A histidine, flanked along its helix by another histidine and an arginine, marks the binding site on this target, a cytochrome c domain-containing protein from Alphaproteobacteria. The binder is a 64-residue minibinder.

Target: MPEAFDVAQGEDLYIENCAACHGANLEGQPDWRSPGPNGVLPAPPHDETGHTWHHRDGVLFDYTKLGGDATLALQGVVFQSGMPGFGDQLSDAEIWNIIAYIKSTWPERQRAVQAERSAAQRQREGN

Starting binder: PPYPFEEMSDEELLAKFRKVKKLMYSLSPEWLSYDESEIFQLAAEVIKRGNKDAEKIAQEYLNI

Predicted structure:
Amino acid sequence: MPEAFDVAQGEDLYIENCAACHGANLEGQPDWRSPGPNGVLPAPPHDETGHTWHHRDGVLFDYTKLGGDATLALQGVVFQSGMPGFGDQLSDAEIWNIIAYIKSTWPERQRAVQAERSAAQRQREGN
Amino acid sequence: PPYPFEEMSDEELLAKFRKVKKLMYSLSPEWLSYDESEIFQLAAEVIKRGNKDAEKIAQEYLNI
Repeated sequence: MPEAFDVAQGEDLYIENCAACHGANLEGQPDWRSPGPNGVLPAPPHDETGHTWHHRDGVLFDYTKLGGDATLALQGVVFQSGMPGFGDQLSDAEIWNIIAYIKSTWPERQRAVQAERSAAQRQREGN
Repeated sequence: PPYPFEEMSDEELLAKFRKVKKLMYSLSPEWLSYDESEIFQLAAEVIKRGNKDAEKIAQEYLNI
């Protein structure tokens, strides 16, 4: 994650690119825990009630840039995701600003735990 | 190294997944120590085995 980011731009980009699916209040779709007719899950919350804060920064970035299918394939996992990649529409810096905005909405404890987990995973992956 | 989840019995796999699920909602040091790649592989194997309750939770974890 870069040292400098723009949370205000991240909020604007979230509203423009993410909120239609993830909700203007980061609440996700109704019944997000239930697969749709094609077996694909609806967009989950990005607030503390979902799983976003359980994942490290690199995963959040890759999921946004590459989409869910491609990100999980990097881990050797086959998963049918409804999340598209935004790398052709958004720069890396813009994607990090969106992530910074999402994190800014979390309670302090969840934000701190996610940051510690991101740091611990970087340590395991070779510093 | 590869994780041996494919060789686990359904019972052993489900027990391990339930432990990880419980830890996900804790703010404890034990959760911080789990390798994310291990959790992804565990979730994928749970989905492959088709236990309906566990599969749903694993899919939720993978769906960001």

All structures and outcomes here are computed predictions, untested by experiment. Each mutant is built from and compared with the reference, the best design so far. Mutated residues are always the binder's, and their contact partners the target's.

## Mutant 1

Q: F40 rests against target H55, V59, L72 and Q75, L62 against L72 and F79, and I64 against H55 and Y63. What do F40→I, L62→W and I64→H do?

A: The modelled interface deteriorates. The binder cannot be placed reliably, so contacts offer no explanation.

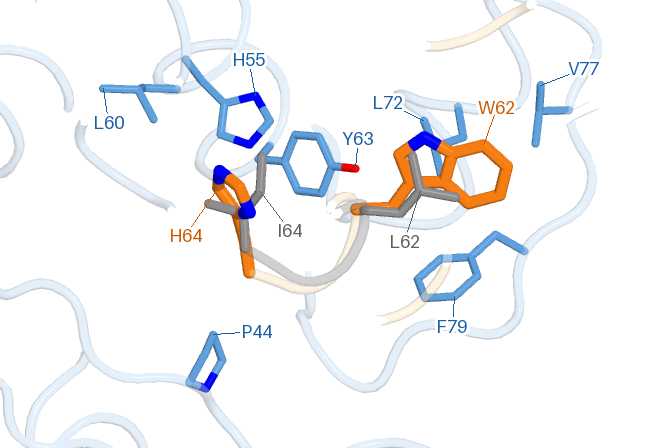
I64→H and L62→W near target H55, Y63 and F79, with old side chains gray, new ones orange and target residues blue. Here and below, any dashes link polar atoms that lie close in one sampled model; the description keeps to bonds found in a majority of the models.

## Mutant 2

Q: W31 touches target H54 and R117, L62 touches L72 and F79, and N63 hydrogen-bonds to the P42 backbone. What about W31→E, L62→I and N63→K?

A: The prediction holds level. E31 lacks a steady partner, I62 keeps leucine's contacts, and K63 bonds to the L41 and S81 backbones, perhaps compensating.

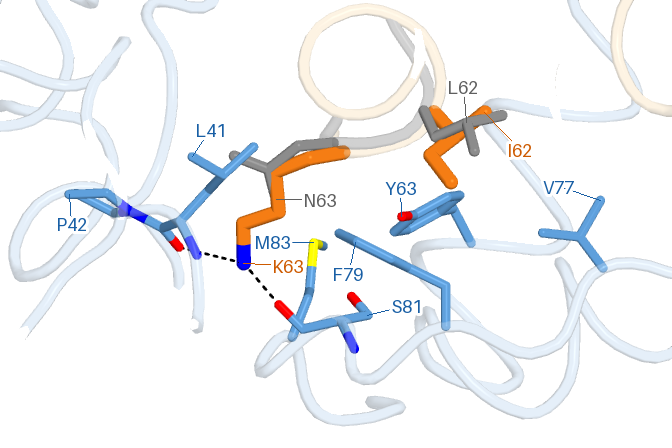
N63→K and L62→I near target L41, F79 and S81.

## Mutant 3

Q: L32 lies against target E116 and R117, while E36 and E60 form salt bridges with R56 and R33 respectively. What follows L32→Q, E36→A and E60→I?

A: Little changes overall. Both bridges go, possibly offset by Q32's new hydrogen bonds and I60's continued packing against W32 and R33.

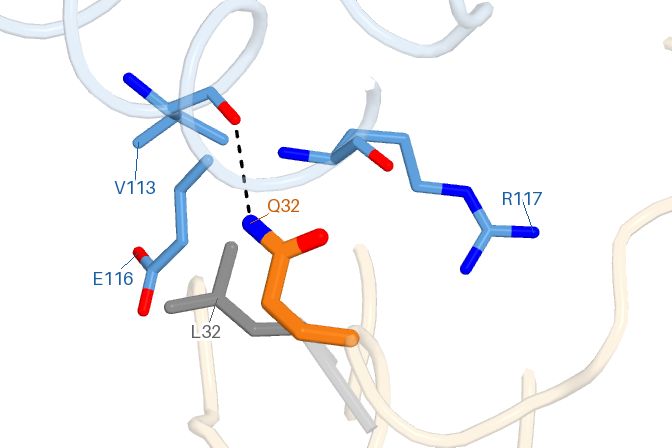
L32→Q beside target V113, E116 and R117.

## Mutant 4

Q: W31 meets target H54 and R117, and L62 meets L72 and F79. How do W31→E and L62→F fare?

A: They roughly match the reference. E31 pairs with R117 and F62 reaches V77, but binder Q41 and A44 lose contacts, suggesting a trade.

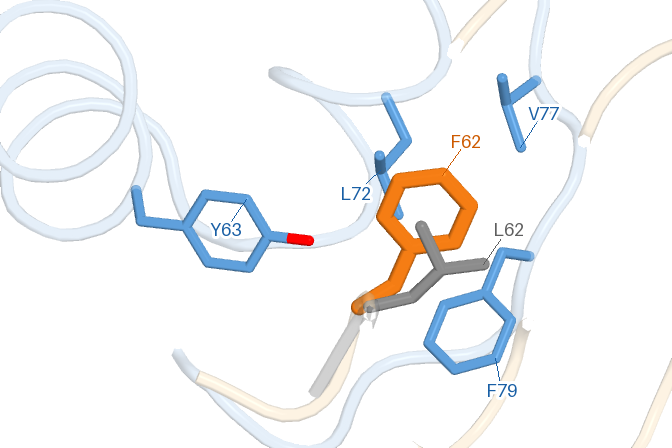
L62→F among target Y63, L72, V77 and F79.

## Mutant 5

Q: K56 touches target R33, and L62 touches L72 and F79. What comes of K56→E and L62→M?

A: Neither gain nor loss is predicted. E56 finds no lasting partner, while M62 adds V77. Position 62 seems to accept several hydrophobic shapes.

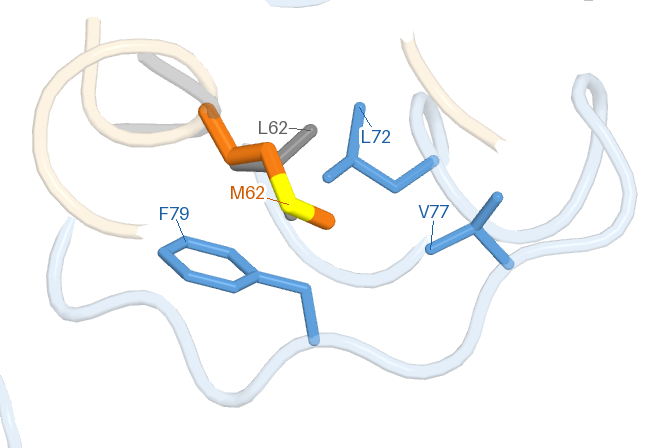
L62→M beside target L72, V77 and F79.

## Mutant 6

Q: E36 bonds to target H55 and R56, and N63 sits against L41, P44 and F79. What about E36→Y and N63→D?

A: This is a predicted loss, with no reliable pose. Bulk at 36 or an acid among hydrophobic neighbours at 63 might be responsible.

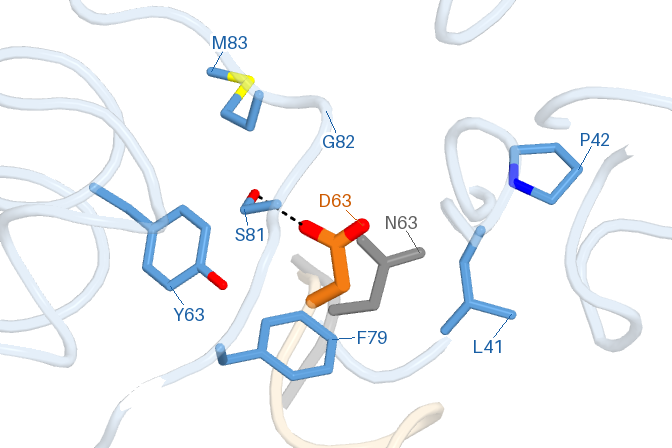
N63→D near target L41, P42 and F79.

## Mutant 7

Q: L32 contacts target E116 and R117, and Q41 bonds to the Q75 backbone. Do L32→H and Q41→I matter?

A: Hardly, in the model. H32 gains a hydrogen bond to E116 while I41 only grazes Q75, changes that may cancel.

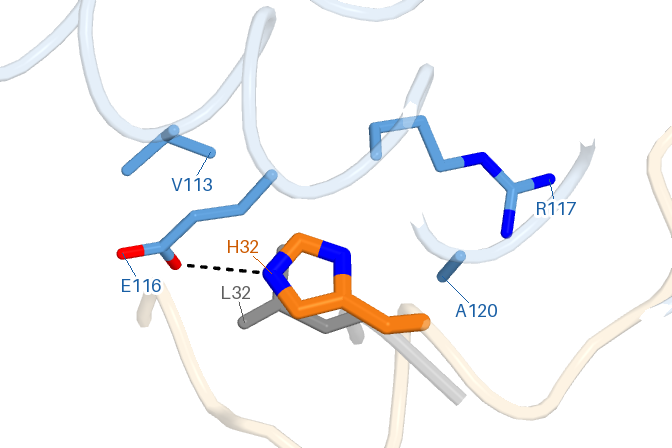
L32→H beside target V113, E116 and R117.

## Mutant 8

Q: L32 touches target E116 and R117, Y34's backbone bonds to R117, and N63 bonds to the P42 backbone. What follows L32→F, Y34→F and N63→Q?

A: The modelled interface improves, making this the reference. F32 meets V113 and E116, and F34 keeps its backbone bond. Q63 hydrogen-bonds to target Y63, S81 and the L41 backbone. Its longer reach plausibly helps, though no mutation is isolated.

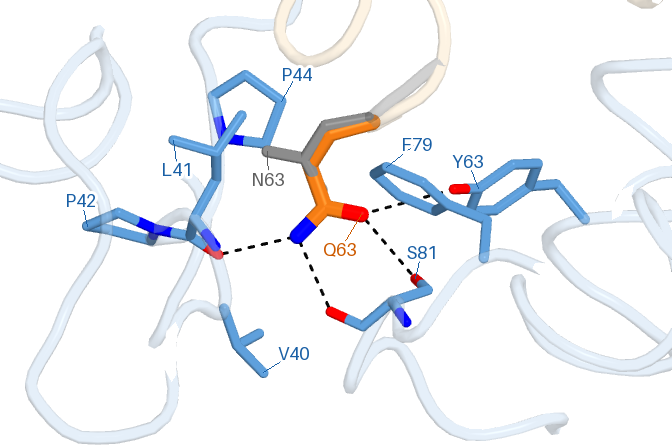
N63→Q among target L41, Y63 and S81.

## Mutant 9

Q: E36 bonds to target H55, R56 and R117, E60 pairs with R33, and Y61 lies against H55. How do E36→D, E60→I and Y61→F fare?

A: A loss is predicted. D36 keeps most contacts, but I60 cannot form the salt bridge, F61 only brushes H55, and binder Q63 loses hydrogen bonds. A loosened C-terminal grip may be the cause.

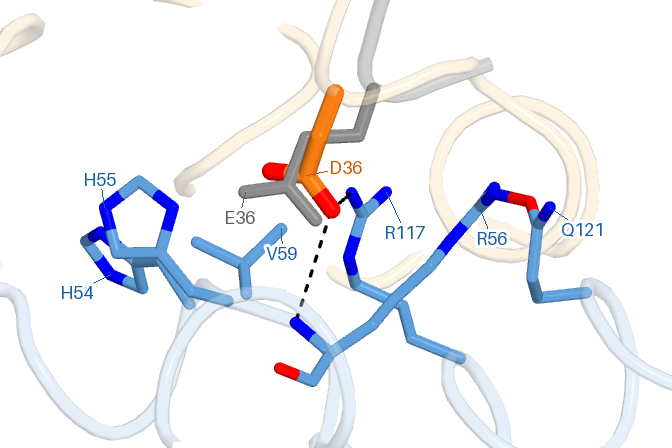
E36→D near target H55, R56 and R117.

## Mutant 10

Q: W31 rests on target H54 and R117, and F40 on H55, V59, L72 and Q75. What do W31→Y and F40→I bring?

A: They bring a predicted gain and are carried forward. Y31 packs only against R117, and I40 only against Q75. The smaller side chains may let the binder resettle, as F34's backbone switches from target R117 to R56.

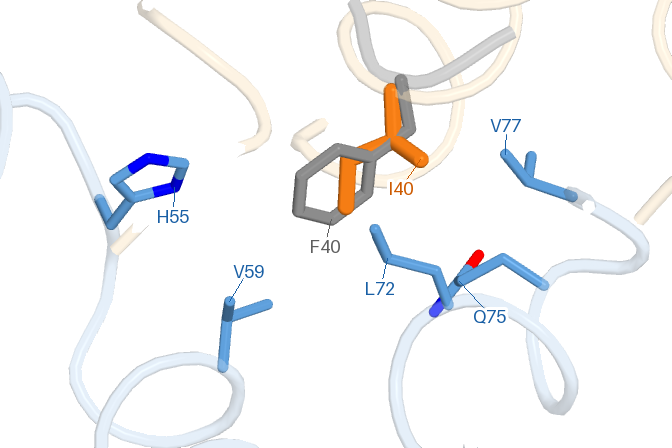
F40→I near target H55, L72 and Q75.

## Mutant 11

Q: F32 touches target E116 and R117, A44 touches V77, and Q59 skims L41 and F79. What about F32→L, A44→G and Q59→M?

A: The modelled interface improves, and all three enter the reference. L32 keeps the same partners and G44 scarcely reaches V77. M59 settles against L41 and F79, a hydrophobic match that may contribute.

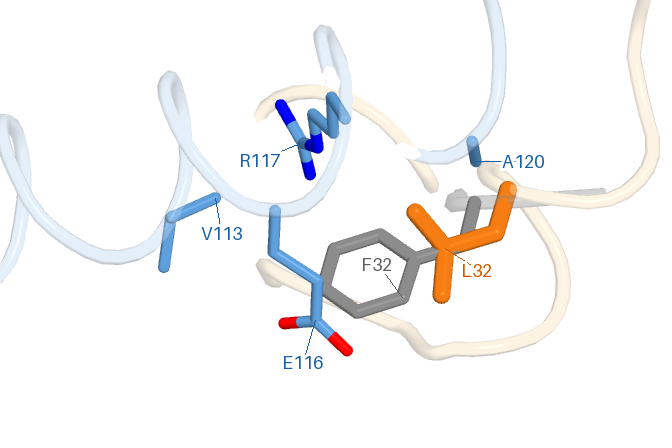
F32→L beside target E116, R117 and A120.

## Mutant 12

Q: E60 pairs with target R33, and Q63 bonds to L41, Y63 and S81. What follows E60→H and Q63→L?

A: The predicted loss is large. H60 packs more widely but gives up the salt bridge, and L63 fills glutamine's place without side-chain hydrogen bonds. Packing apparently cannot replace these polar contacts together.

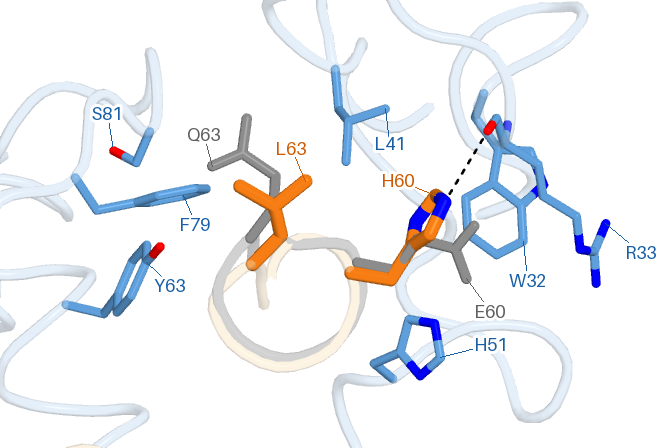
Q63→L and E60→H near target R33, L41 and S81.

## Mutant 13

Q: Y25 touches target H51 and H54, L32 touches E116 and R117, and E36 bonds to H55 and R56. What do Y25→D, L32→F and E36→D change?

A: The outcome is about even. D25 disengages, F32 shifts to W53 and V113, and D36 keeps both bonds. Binder Y31 picks up target H54, perhaps covering for Y25.

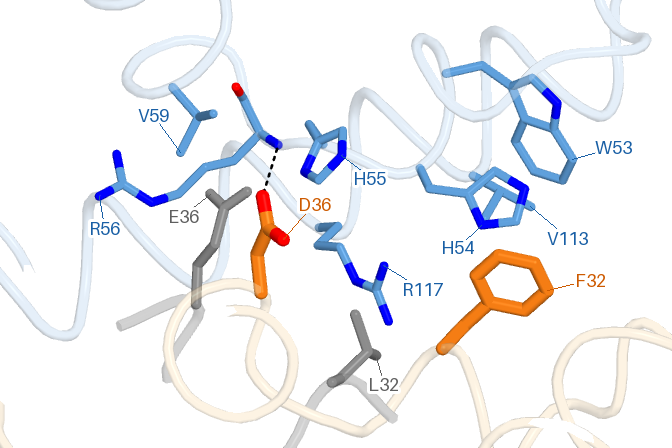
E36→D and L32→F near target W53, H55 and V113.

## Mutant 14

Q: Q41 bonds to target Q75, E60 to R33, and Q63 to L41, Y63 and S81. How do Q41→A, E60→A and Q63→N fare?

A: The modelled interface deteriorates sharply. Both alanines make only glancing contact, and N63 returns to the P42 backbone. Shorter side chains probably leave the former polar partners out of reach.

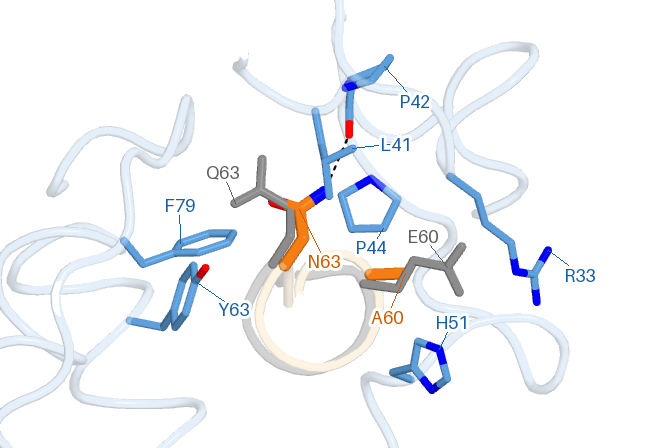
Q63→N and E60→A near target R33, L41 and P42.

## Mutant 15

Q: D35 hydrogen-bonds to target Q121, E36 to H55, and S37 to Q75. What about D35→E, E36→D and S37→Y?

A: A large loss is predicted. E35 pairs with R56, D36 with R117, and Y37 packs broadly, yet the backbones of binder Y31 and F34 release target R56. Tyrosine's bulk may displace this segment.

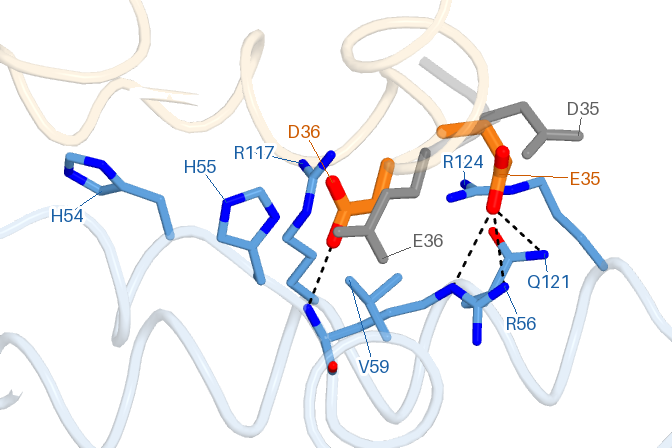
E36→D and D35→E near target R56, R117 and Q121.

## Mutant 16

Q: D35 bonds to target Q121, S37 bonds to Q75, and K56 grazes R33. What comes of D35→W, S37→N and K56→Q?

A: The modelled interface deteriorates greatly. W35 packs against Q121 without bonding, N37 bonds to R56, and Q56 to the R33 backbone. The binder's backbone bonds to target R56 vanish again, suggesting that larger residues at 35 and 37 fit poorly.

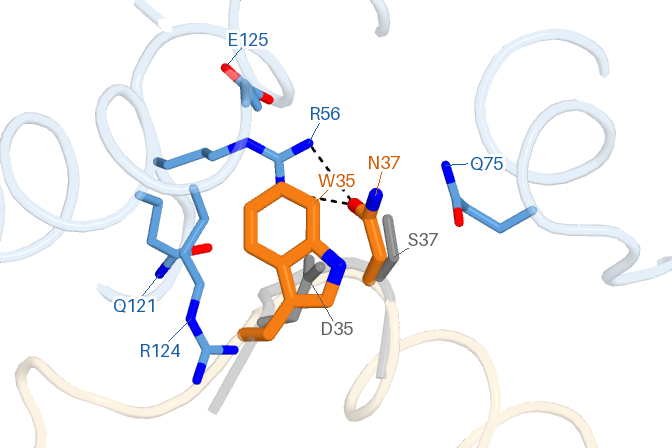
D35→W and S37→N near target R56, Q75 and Q121.

## Mutant 17

Q: I40 rests on target Q75, and Q63 bonds to L41, Y63 and S81. What do I40→A and Q63→N do?

A: They cause a large predicted loss. A40 hardly reaches the target, and N63 again exchanges glutamine's hydrogen bonds for the P42 backbone. Either shortening could be responsible.

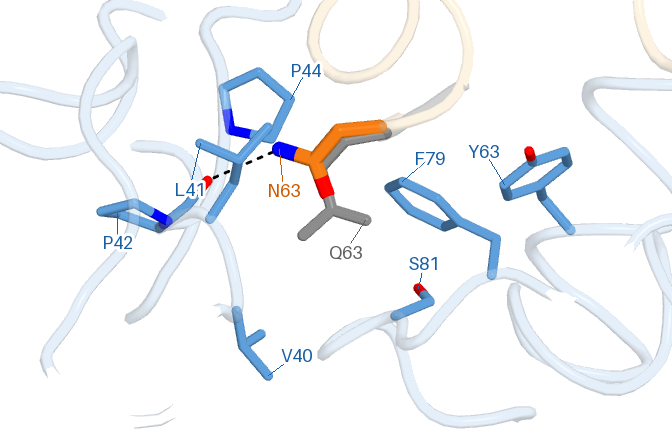
Q63→N among target P42, Y63 and S81.

## Mutant 18

Q: Neither K22, in the first helix, nor A43, in the third, steadily touches the target. What follows K22→R and A43→S?

A: A gain is predicted, and this becomes the reference. R22 and S43 also lack steady partners, so contacts do not explain it.

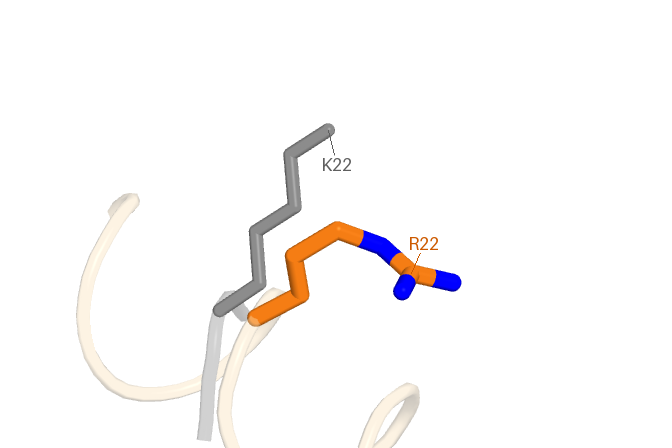
K22→R, with no target residue near enough to draw.

## Mutant 19

Q: M24 lies against target H54, L27 against W53, R109 and V113, and Y31 against R117. How do M24→R, L27→M and Y31→R fare?

A: The modelled interface deteriorates severely. R24 only skims H51 and H54, and M27 keeps just V113. R31 pairs with E116 but lies near R117. Lost packing and charge repulsion may both count.

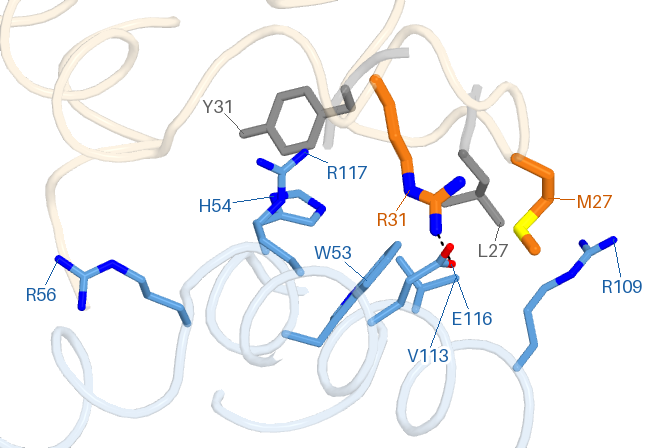
Y31→R and L27→M near target W53, E116 and R117.

## The final design

Mutant 18 is best overall, with a confidently modelled interface and a large predicted gain over the start. It carries K22→R, W31→Y, Y34→F, F40→I, A43→S, A44→G, Q59→M and N63→Q.

Final binder: PPYPFEEMSDEELLAKFRKVKRLMYSLSPEYLSFDESEIIQLSGEVIKRGNKDAEKIAMEYLQI

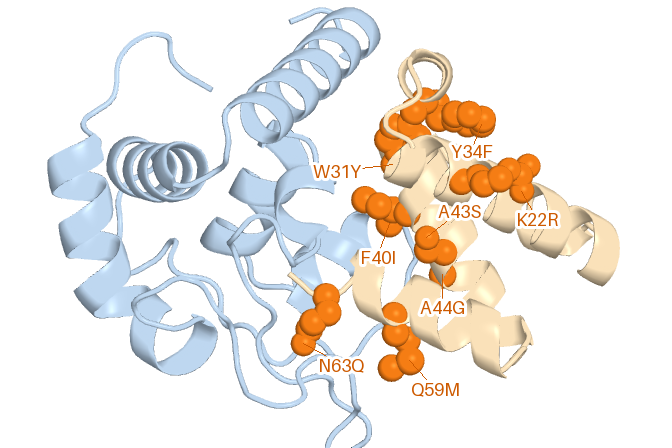
The final complex, with the target pale blue, the binder pale orange and side chains that differ from the start as orange spheres.

Because mutations come in groups, preferences at single positions are inferences. Near the binder's C-terminus, the predictions favor glutamine at 63 to bond with target L41, Y63 and S81, and glutamate at 60 facing R33. Hydrophobic residues at binder 59 and 62 cover target F79, while binder Y61 and I64 rest on H55.

In the binder's middle, they favor an acid at 36 for target H55, compact polar residues at 35 and 37, and isoleucine at 40 against Q75. Toward the N-terminus, uncharged M24, L27 and Y31 suit target H54, W53 and R117, while binder position 32 tolerates variety.

The predictions disfavor combinations that shorten Q63 or remove its amide, enlarge binder positions 35 and 37, or put arginines at 24 and 31 near target R117.